Interviewer: What kind of surface does this binder cover on its target, the large ribosomal subunit protein uL18?

Designer: A face built from strands and loops, with aromatic and aliphatic side chains in the middle and many arginines around the rim. The binder, an 88-residue miniprotein, lays its first two helices across it. No binding has been measured, and every structure and outcome here comes from a computational prediction.

Interviewer: The target sequence is MEPAAKKAQMRKRRHRRVRKRLEGTPERPRLCVFRSNRHIYAQVIDDWNRRTLASCSSLSRELRDELAHGRSVESAARVGEVLARKCIESGITAVVFDRAGYKYHGRVKALAEAARAQFAEAGVQGF

The starting binder is MTLFDRVEEFREEYNEKAREGEIDRETFELLQEALKLFLEFIDELEGDEVSEADFEAFMKALRSGTPEEIREAIRKYREKLEELLEAQ

Modelled complex:
Amino acid sequence: MEPAAKKAQMRKRRHRRVRKRLEGTPERPRLCVFRSNRHIYAQVIDDWNRRTLASCSSLSRELRDELAHGRSVESAARVGEVLARKCIESGITAVVFDRAGYKYHGRVKALAEAARAQFAEAGVQGF
Amino acid sequence: MTLFDRVEEFREEYNEKAREGEIDRETFELLQEALKLFLEFIDELEGDEVSEADFEAFMKALRSGTPEEIREAIRKYREKLEELLEAQ
Repeated sequence: MEPAAKKAQMRKRRHRRVRKRLEGTPERPRLCVFRSNRHIYAQVIDDWNRRTLASCSSLSRELRDELAHGRSVESAARVGEVLARKCIESGITAVVFDRAGYKYHGRVKALAEAARAQFAEAGVQGF
Repeated sequence: MTLFDRVEEFREEYNEKAREGEIDRETFELLQEALKLFLEFIDELEGDEVSEADFEAFMKALRSGTPEEIREAIRKYREKLEELLEAQ
């Protein structure tokens, strides 16, 4: 790598570190949550390759007929459980959890704790 | 097919473009912002109250726009959401 190109690459990497502590990589993608009043949606994101590797929501086909509504901690836990299973089936065994500015409480906590438990049950690192 | 299903189809379409290396970081972040806005619409309006013409115009901008065009589309669509909320 030419010295000038290496300098440019180093500046780019430093900028990312300063700006983003919770950046998902292919080896440890970012589990990111979005919560509305009536629903919860989570993605597992590889920020390096700019792709969503897995997703699940209380609105998803696999859950919307099972769940009474998307407002409860029980619904959020179910979303977390299903999302973690999708990760495991796809070979994703470690993630970094991103609260996305929400407090670690209520539905956000329920989703995260259920996902963590599913990873633990599968014997993988999780988060 | 629900509005959520249509938004998820767009995300999958977008994922394929990203896998081919066609999406820069700025565009990726704007599309993530657009997804959150869609979910806010679904929550507040039950999805089906959004004008089909408005939805398709927004989707066209997201599919084909420069970052500036996507940013403007997000601004316009968010303004629409706020107008609807004020009418409550």

How do they fit together?

Designer: On the binder's first helix, F4 and E8 meet target Y41, D5 pairs with target R61 and R64, and R11 and N15 lie along target T52. On its second helix, F28 rests against target I45 and R50, L39 covers target F34 and Y41, and D43 reaches the target loop from S36 to R38. Each design is one swap in the template, meaning the best binder so far.

Interviewer: What does N15F do, on the binder's first helix?

Designer: It ranks about level with the template, which stays as it is. The asparagine lies against target T52 and hydrogen bonds to its backbone. Phenylalanine cannot make that bond, but its ring spreads over both T52 and target R51. The broader contact may make up for the lost bond.

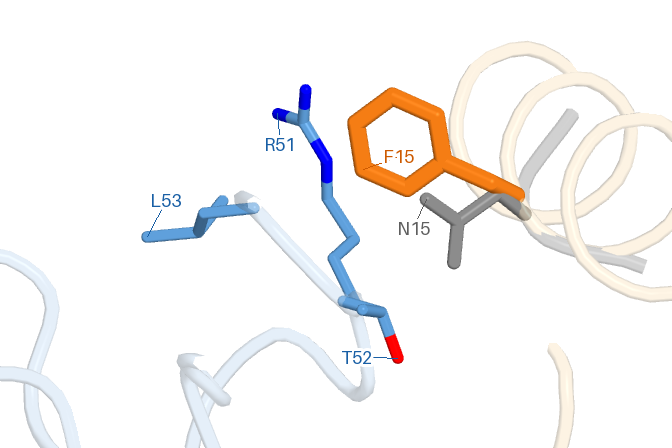
N15F beside target R51, T52 and L53, with the old side chain in gray, the new one in orange and target residues in blue. Dashes in these pictures mark polar contacts in a single prediction; the discussion ignores those that don't recur across predictions.

Interviewer: And F28Y, on the second helix?

Designer: That is predicted to weaken binding greatly. Phenylalanine sits against target I45 and R50. Tyrosine keeps R50 and gains a hydrogen bond to target D47, but leaves I45. I infer that accommodating the hydroxyl draws the ring off a hydrophobic contact worth more than the new bond.

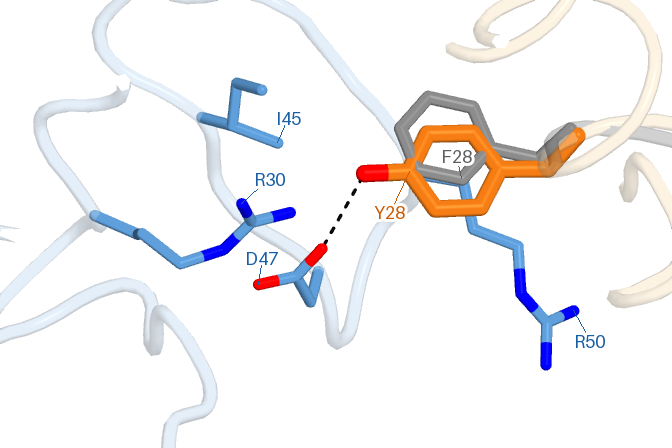
F28Y with target R30, I45, D47 and R50, the old binder overlaid on the new pose.

Interviewer: Further along that helix, how does L39Q fare?

Designer: It ranks far worse. Leucine covers the rings of target F34 and Y41, a natural setting for a nonpolar side chain. With glutamine, the prediction settles on no reliable arrangement, so I cannot describe new contacts. A polar amide is probably a poor thing to bury against those rings.

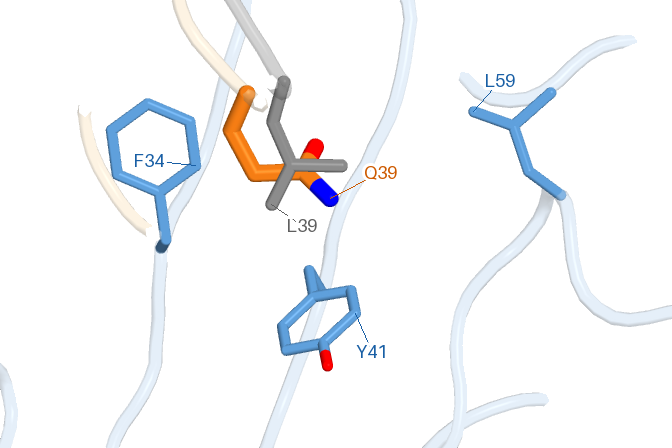
L39Q with target F34, Y41 and L59.

Interviewer: What about reversing a charge with E33R?

Designer: Predicted binding is essentially unchanged. Neither the glutamate nor the arginine on this stretch of the second helix keeps in contact with the target, which likely explains the tolerance. Elsewhere, binder T2 picks up a hydrogen bond to target R64, with no evident benefit. The template keeps E33.

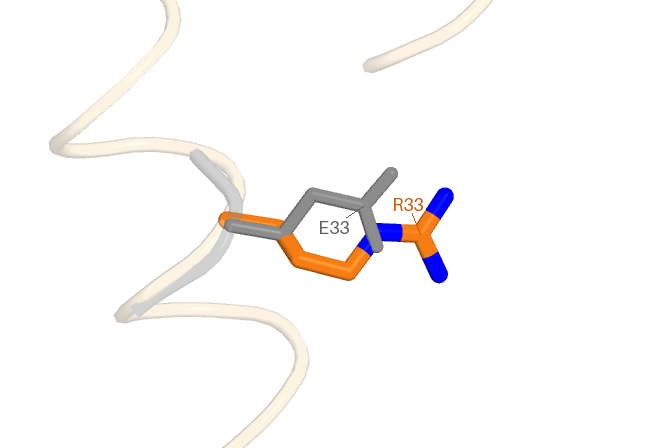
E33R, with no target residue near enough to be drawn.

Interviewer: Back on the first helix, what happens with E8Y?

Designer: The design ranks much worse. Glutamate lies against target Y41 and hydrogen bonds to both it and target S55, while tyrosine finds no lasting partner. Binder F4 also loses target S60, and binder I42 loses target L59. The bulky ring seems unable to stand in for the carboxylate and may unsettle its surroundings too.

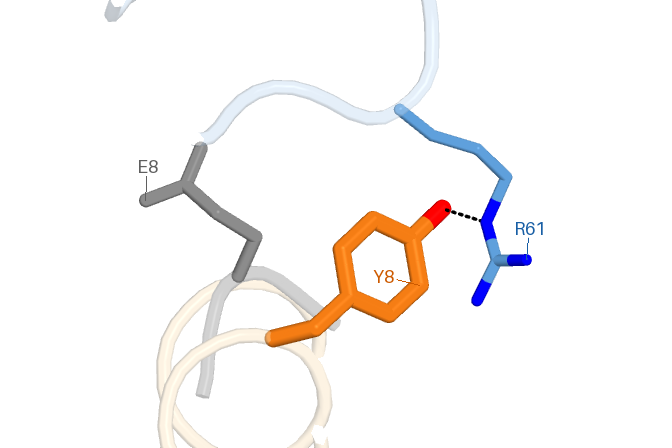
E8Y with target R61, the old binder overlaid on the new pose.

Interviewer: How about E44K, at the end of the second helix?

Designer: The ranking hardly moves, and the swap is not kept. Glutamate only grazes target N37, and lysine makes no consistent contact. There appears to be little to lose here in this template, even when the charge flips.

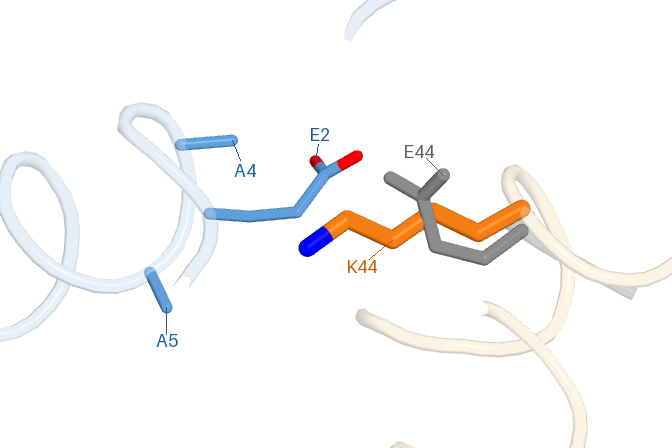
E44K with target E2, A4 and A5, the old binder overlaid on the new pose.

Interviewer: Returning to binder position 15, what comes of N15L?

Designer: It is predicted to weaken binding sharply. Leucine still touches target T52 but cannot hydrogen bond to its backbone, and it does not reach target R51 as phenylalanine does. Along the helix, binder E8 loses its packing against target Y41 and its bond to S55, and binder R11 slips off T52. Perhaps the helix shifts when nothing compensates for the missing bond.

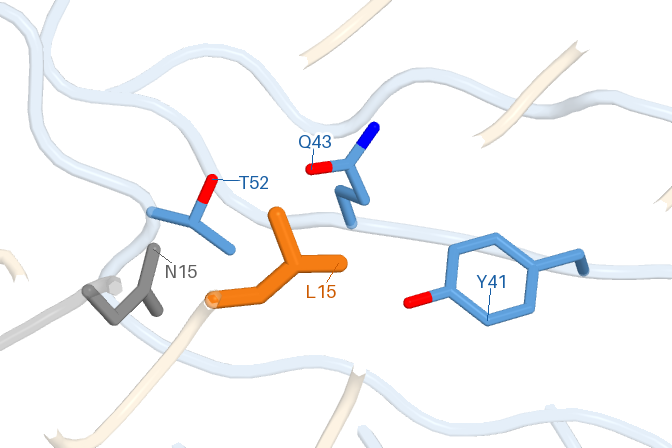
N15L with target Y41, Q43 and T52, the old binder overlaid on the new pose.

Interviewer: D5E keeps the charge near the start of the first helix. How does it rank?

Designer: Worse than the template. Aspartate nestles against target R61 and forms salt bridges with both R61 and R64. Glutamate, one methylene longer, retains only the bridge to R61. The shorter side chain apparently places its charge better for these arginines.

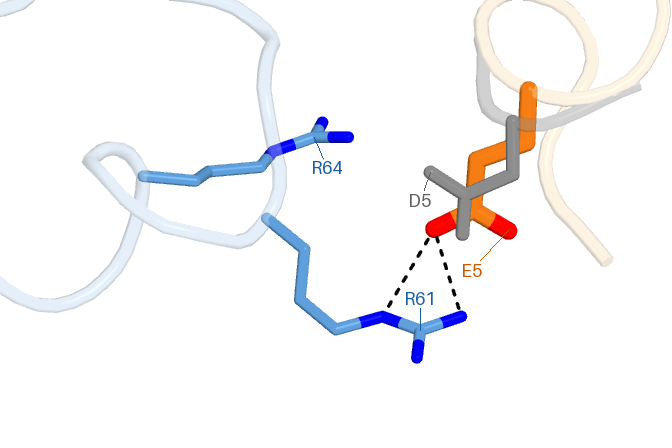
D5E with target R61 and R64.

Interviewer: And N15A?

Designer: A large weakening of binding is predicted. Alanine gives up the bond to the backbone of target T52 and scarcely reaches that residue. Binder F28 gains contact with target R51, while binder I42 loses target L59. A methyl group presumably supplies neither asparagine's hydrogen bond nor phenylalanine's broad surface.

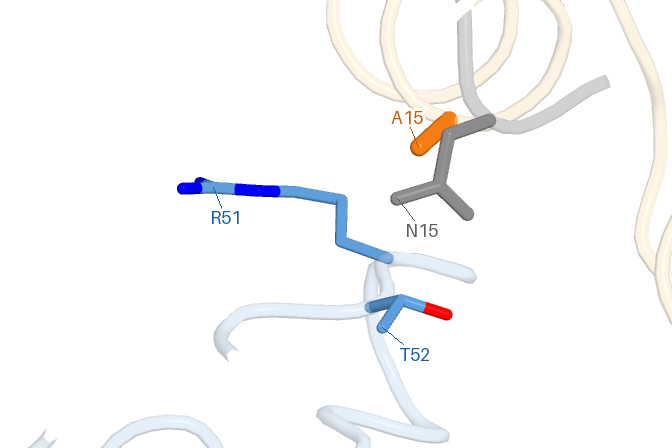
N15A with target R51 and T52.

Interviewer: What does I23L do, in the loop between the binder's first two helices?

Designer: It is predicted to strengthen binding, and this design becomes the template. Isoleucine only brushes target R50. With leucine, the binder's backbone at this position hydrogen bonds to R50. The side chain does not make that bond, so its role is probably indirect: moving the branch one carbon away from the backbone may let the loop settle into a better position.

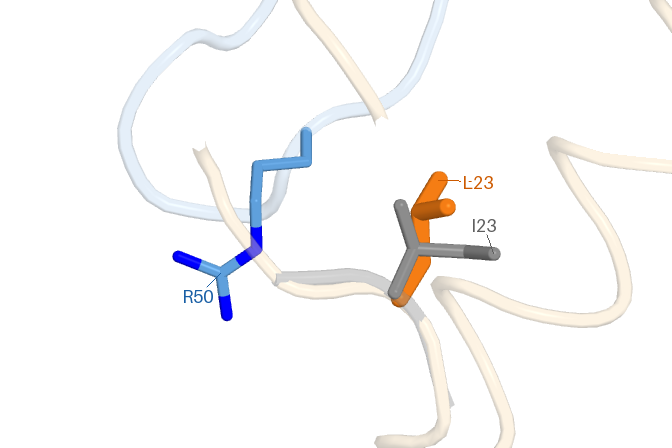
I23L with target R50.

Interviewer: With L23 in place, how does E8Q do?

Designer: It ranks worse. Glutamine has nearly the shape of glutamate and keeps the hydrogen bond to target Y41, but the packing against that ring and the bond to target S55 are gone. Taken with the tyrosine result, this suggests the site prefers a carboxylate, which is a stronger hydrogen bond acceptor than a neutral amide.

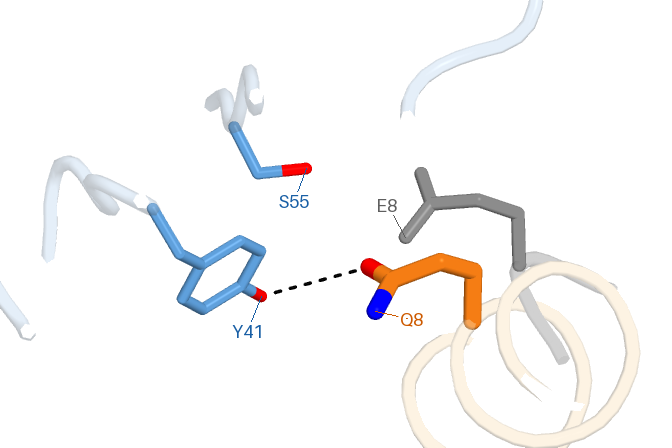
E8Q with target Y41 and S55.

Interviewer: What about L23R in the loop?

Designer: Binding is predicted to weaken, so leucine stays. The backbone hydrogen bond to target R50 disappears, leaving only a glancing contact, much as with isoleucine. Arginine may seat the loop differently, and its positive charge could also be unwelcome near R50.

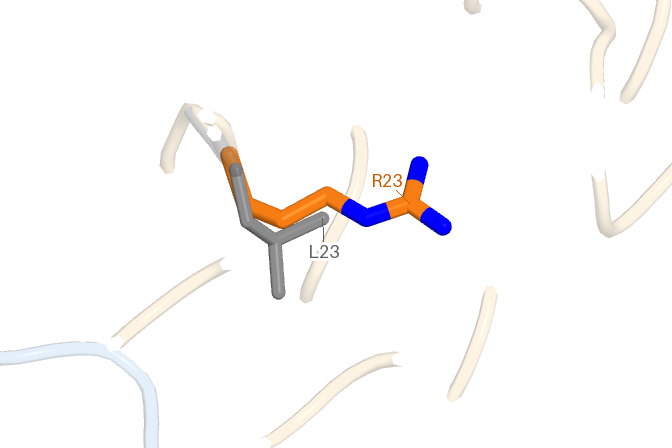
L23R, the old binder overlaid on the new pose, with no target residue near enough to be drawn.

Interviewer: And N15P?

Designer: This design ranks worse as well. In the current template, the asparagine lies against target R51 and T52 and bonds to the T52 backbone. Proline manages only a faint touch on R51. It also lacks the backbone hydrogen that a helix uses to hold itself together, so local distortion may add to the cost.

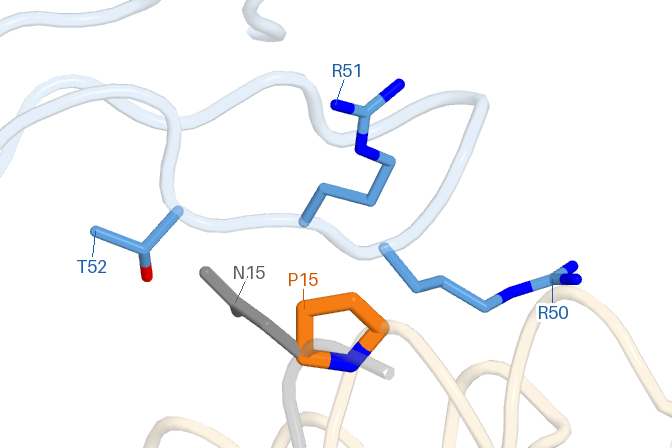
N15P with target R50, R51 and T52.

Interviewer: On the second helix, what is the effect of E29L?

Designer: There is no appreciable change in rank, and the template keeps E29. Although this glutamate pairs with target R19 in the starting model, it has no stable partner in the current template, and leucine has none either. Binder E40 registers a contact with target F34, which makes no evident difference.

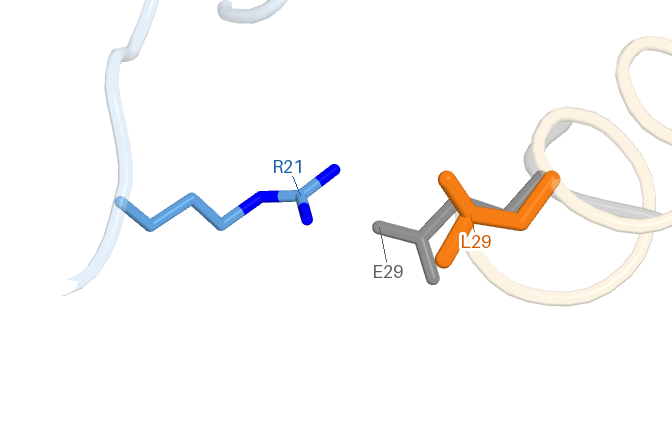
E29L with target R21.

Interviewer: Near the binder's N-terminus, how does F4P fare?

Designer: It is predicted to weaken binding. Phenylalanine fills a site lined by target Y41, S57, L59 and S60, and proline reaches only L59. Binder E8 and L35 lose their hold on Y41 too. Binder R11 gains a hydrogen bond to target Q43 and contact with S55, and binder Y14 bonds to target T52, but these apparently do not repay the losses around Y41.

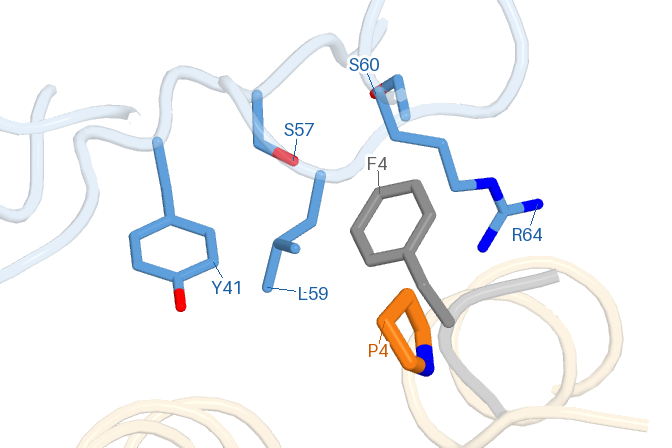
F4P with target Y41, S57, L59, S60 and R64.

Interviewer: And F4H at the same position?

Designer: It ranks better and becomes the template. Histidine gives up target S57 and S60 but keeps a ring against Y41 and L59, and it adds a hydrogen bond to Y41. Binder E8 lets go of Y41, while binder R11 trades its bond to target S55 for one to Q43, and binder Y14 bonds to target T52. Those new R11 and Y14 bonds also appear with proline, so they cannot by themselves explain the gain. The likelier cause is a ring that both covers Y41 and bonds to it.

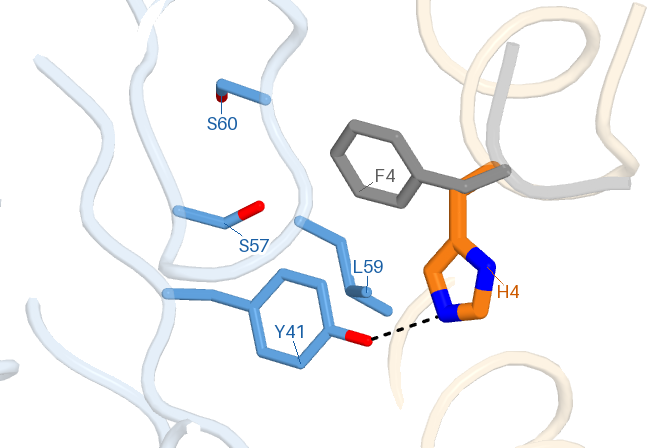
F4H with target Y41, S57, L59 and S60.

Interviewer: Which design is best overall?

Designer: The one carrying I23L and F4H. It ranks far better than the start, and its interface is predicted with confidence. Its sequence is MTLHDRVEEFREEYNEKAREGELDRETFELLQEALKLFLEFIDELEGDEVSEADFEAFMKALRSGTPEEIREAIRKYREKLEELLEAQ

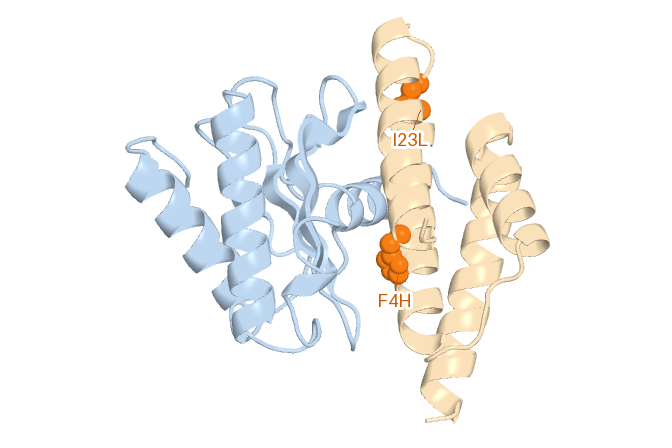
The final complex, with the target in pale blue, the binder in pale orange and the side chains that differ from the start as orange spheres.

Interviewer: So what does this target want from a binder?

Designer: The predictions favor nonpolar cover for its hydrophobic patches: leucine at binder position 39 over target F34 and Y41, and phenylalanine at 28 against target I45 and R50. Around these, they favor precisely placed polar groups on the binder: histidine at 4 for target Y41, aspartate at 5 for R64, glutamate at 8 for S55, and asparagine at 15 for the T52 backbone, where phenylalanine is a tolerated alternative. Leucine at 23 seems to help the binder's loop reach target R50. Binder R11, Y14, Q32 and D43 also hydrogen bond to the target in the final model, though no swap tests them, and the swaps at 29, 33 and 44 make little difference.

The predictions argue against adding polar groups at binder positions 28 and 39, lengthening D5, replacing the carboxylate at 8, putting arginine at 23 or proline at 4, and using leucine, alanine or proline at 15.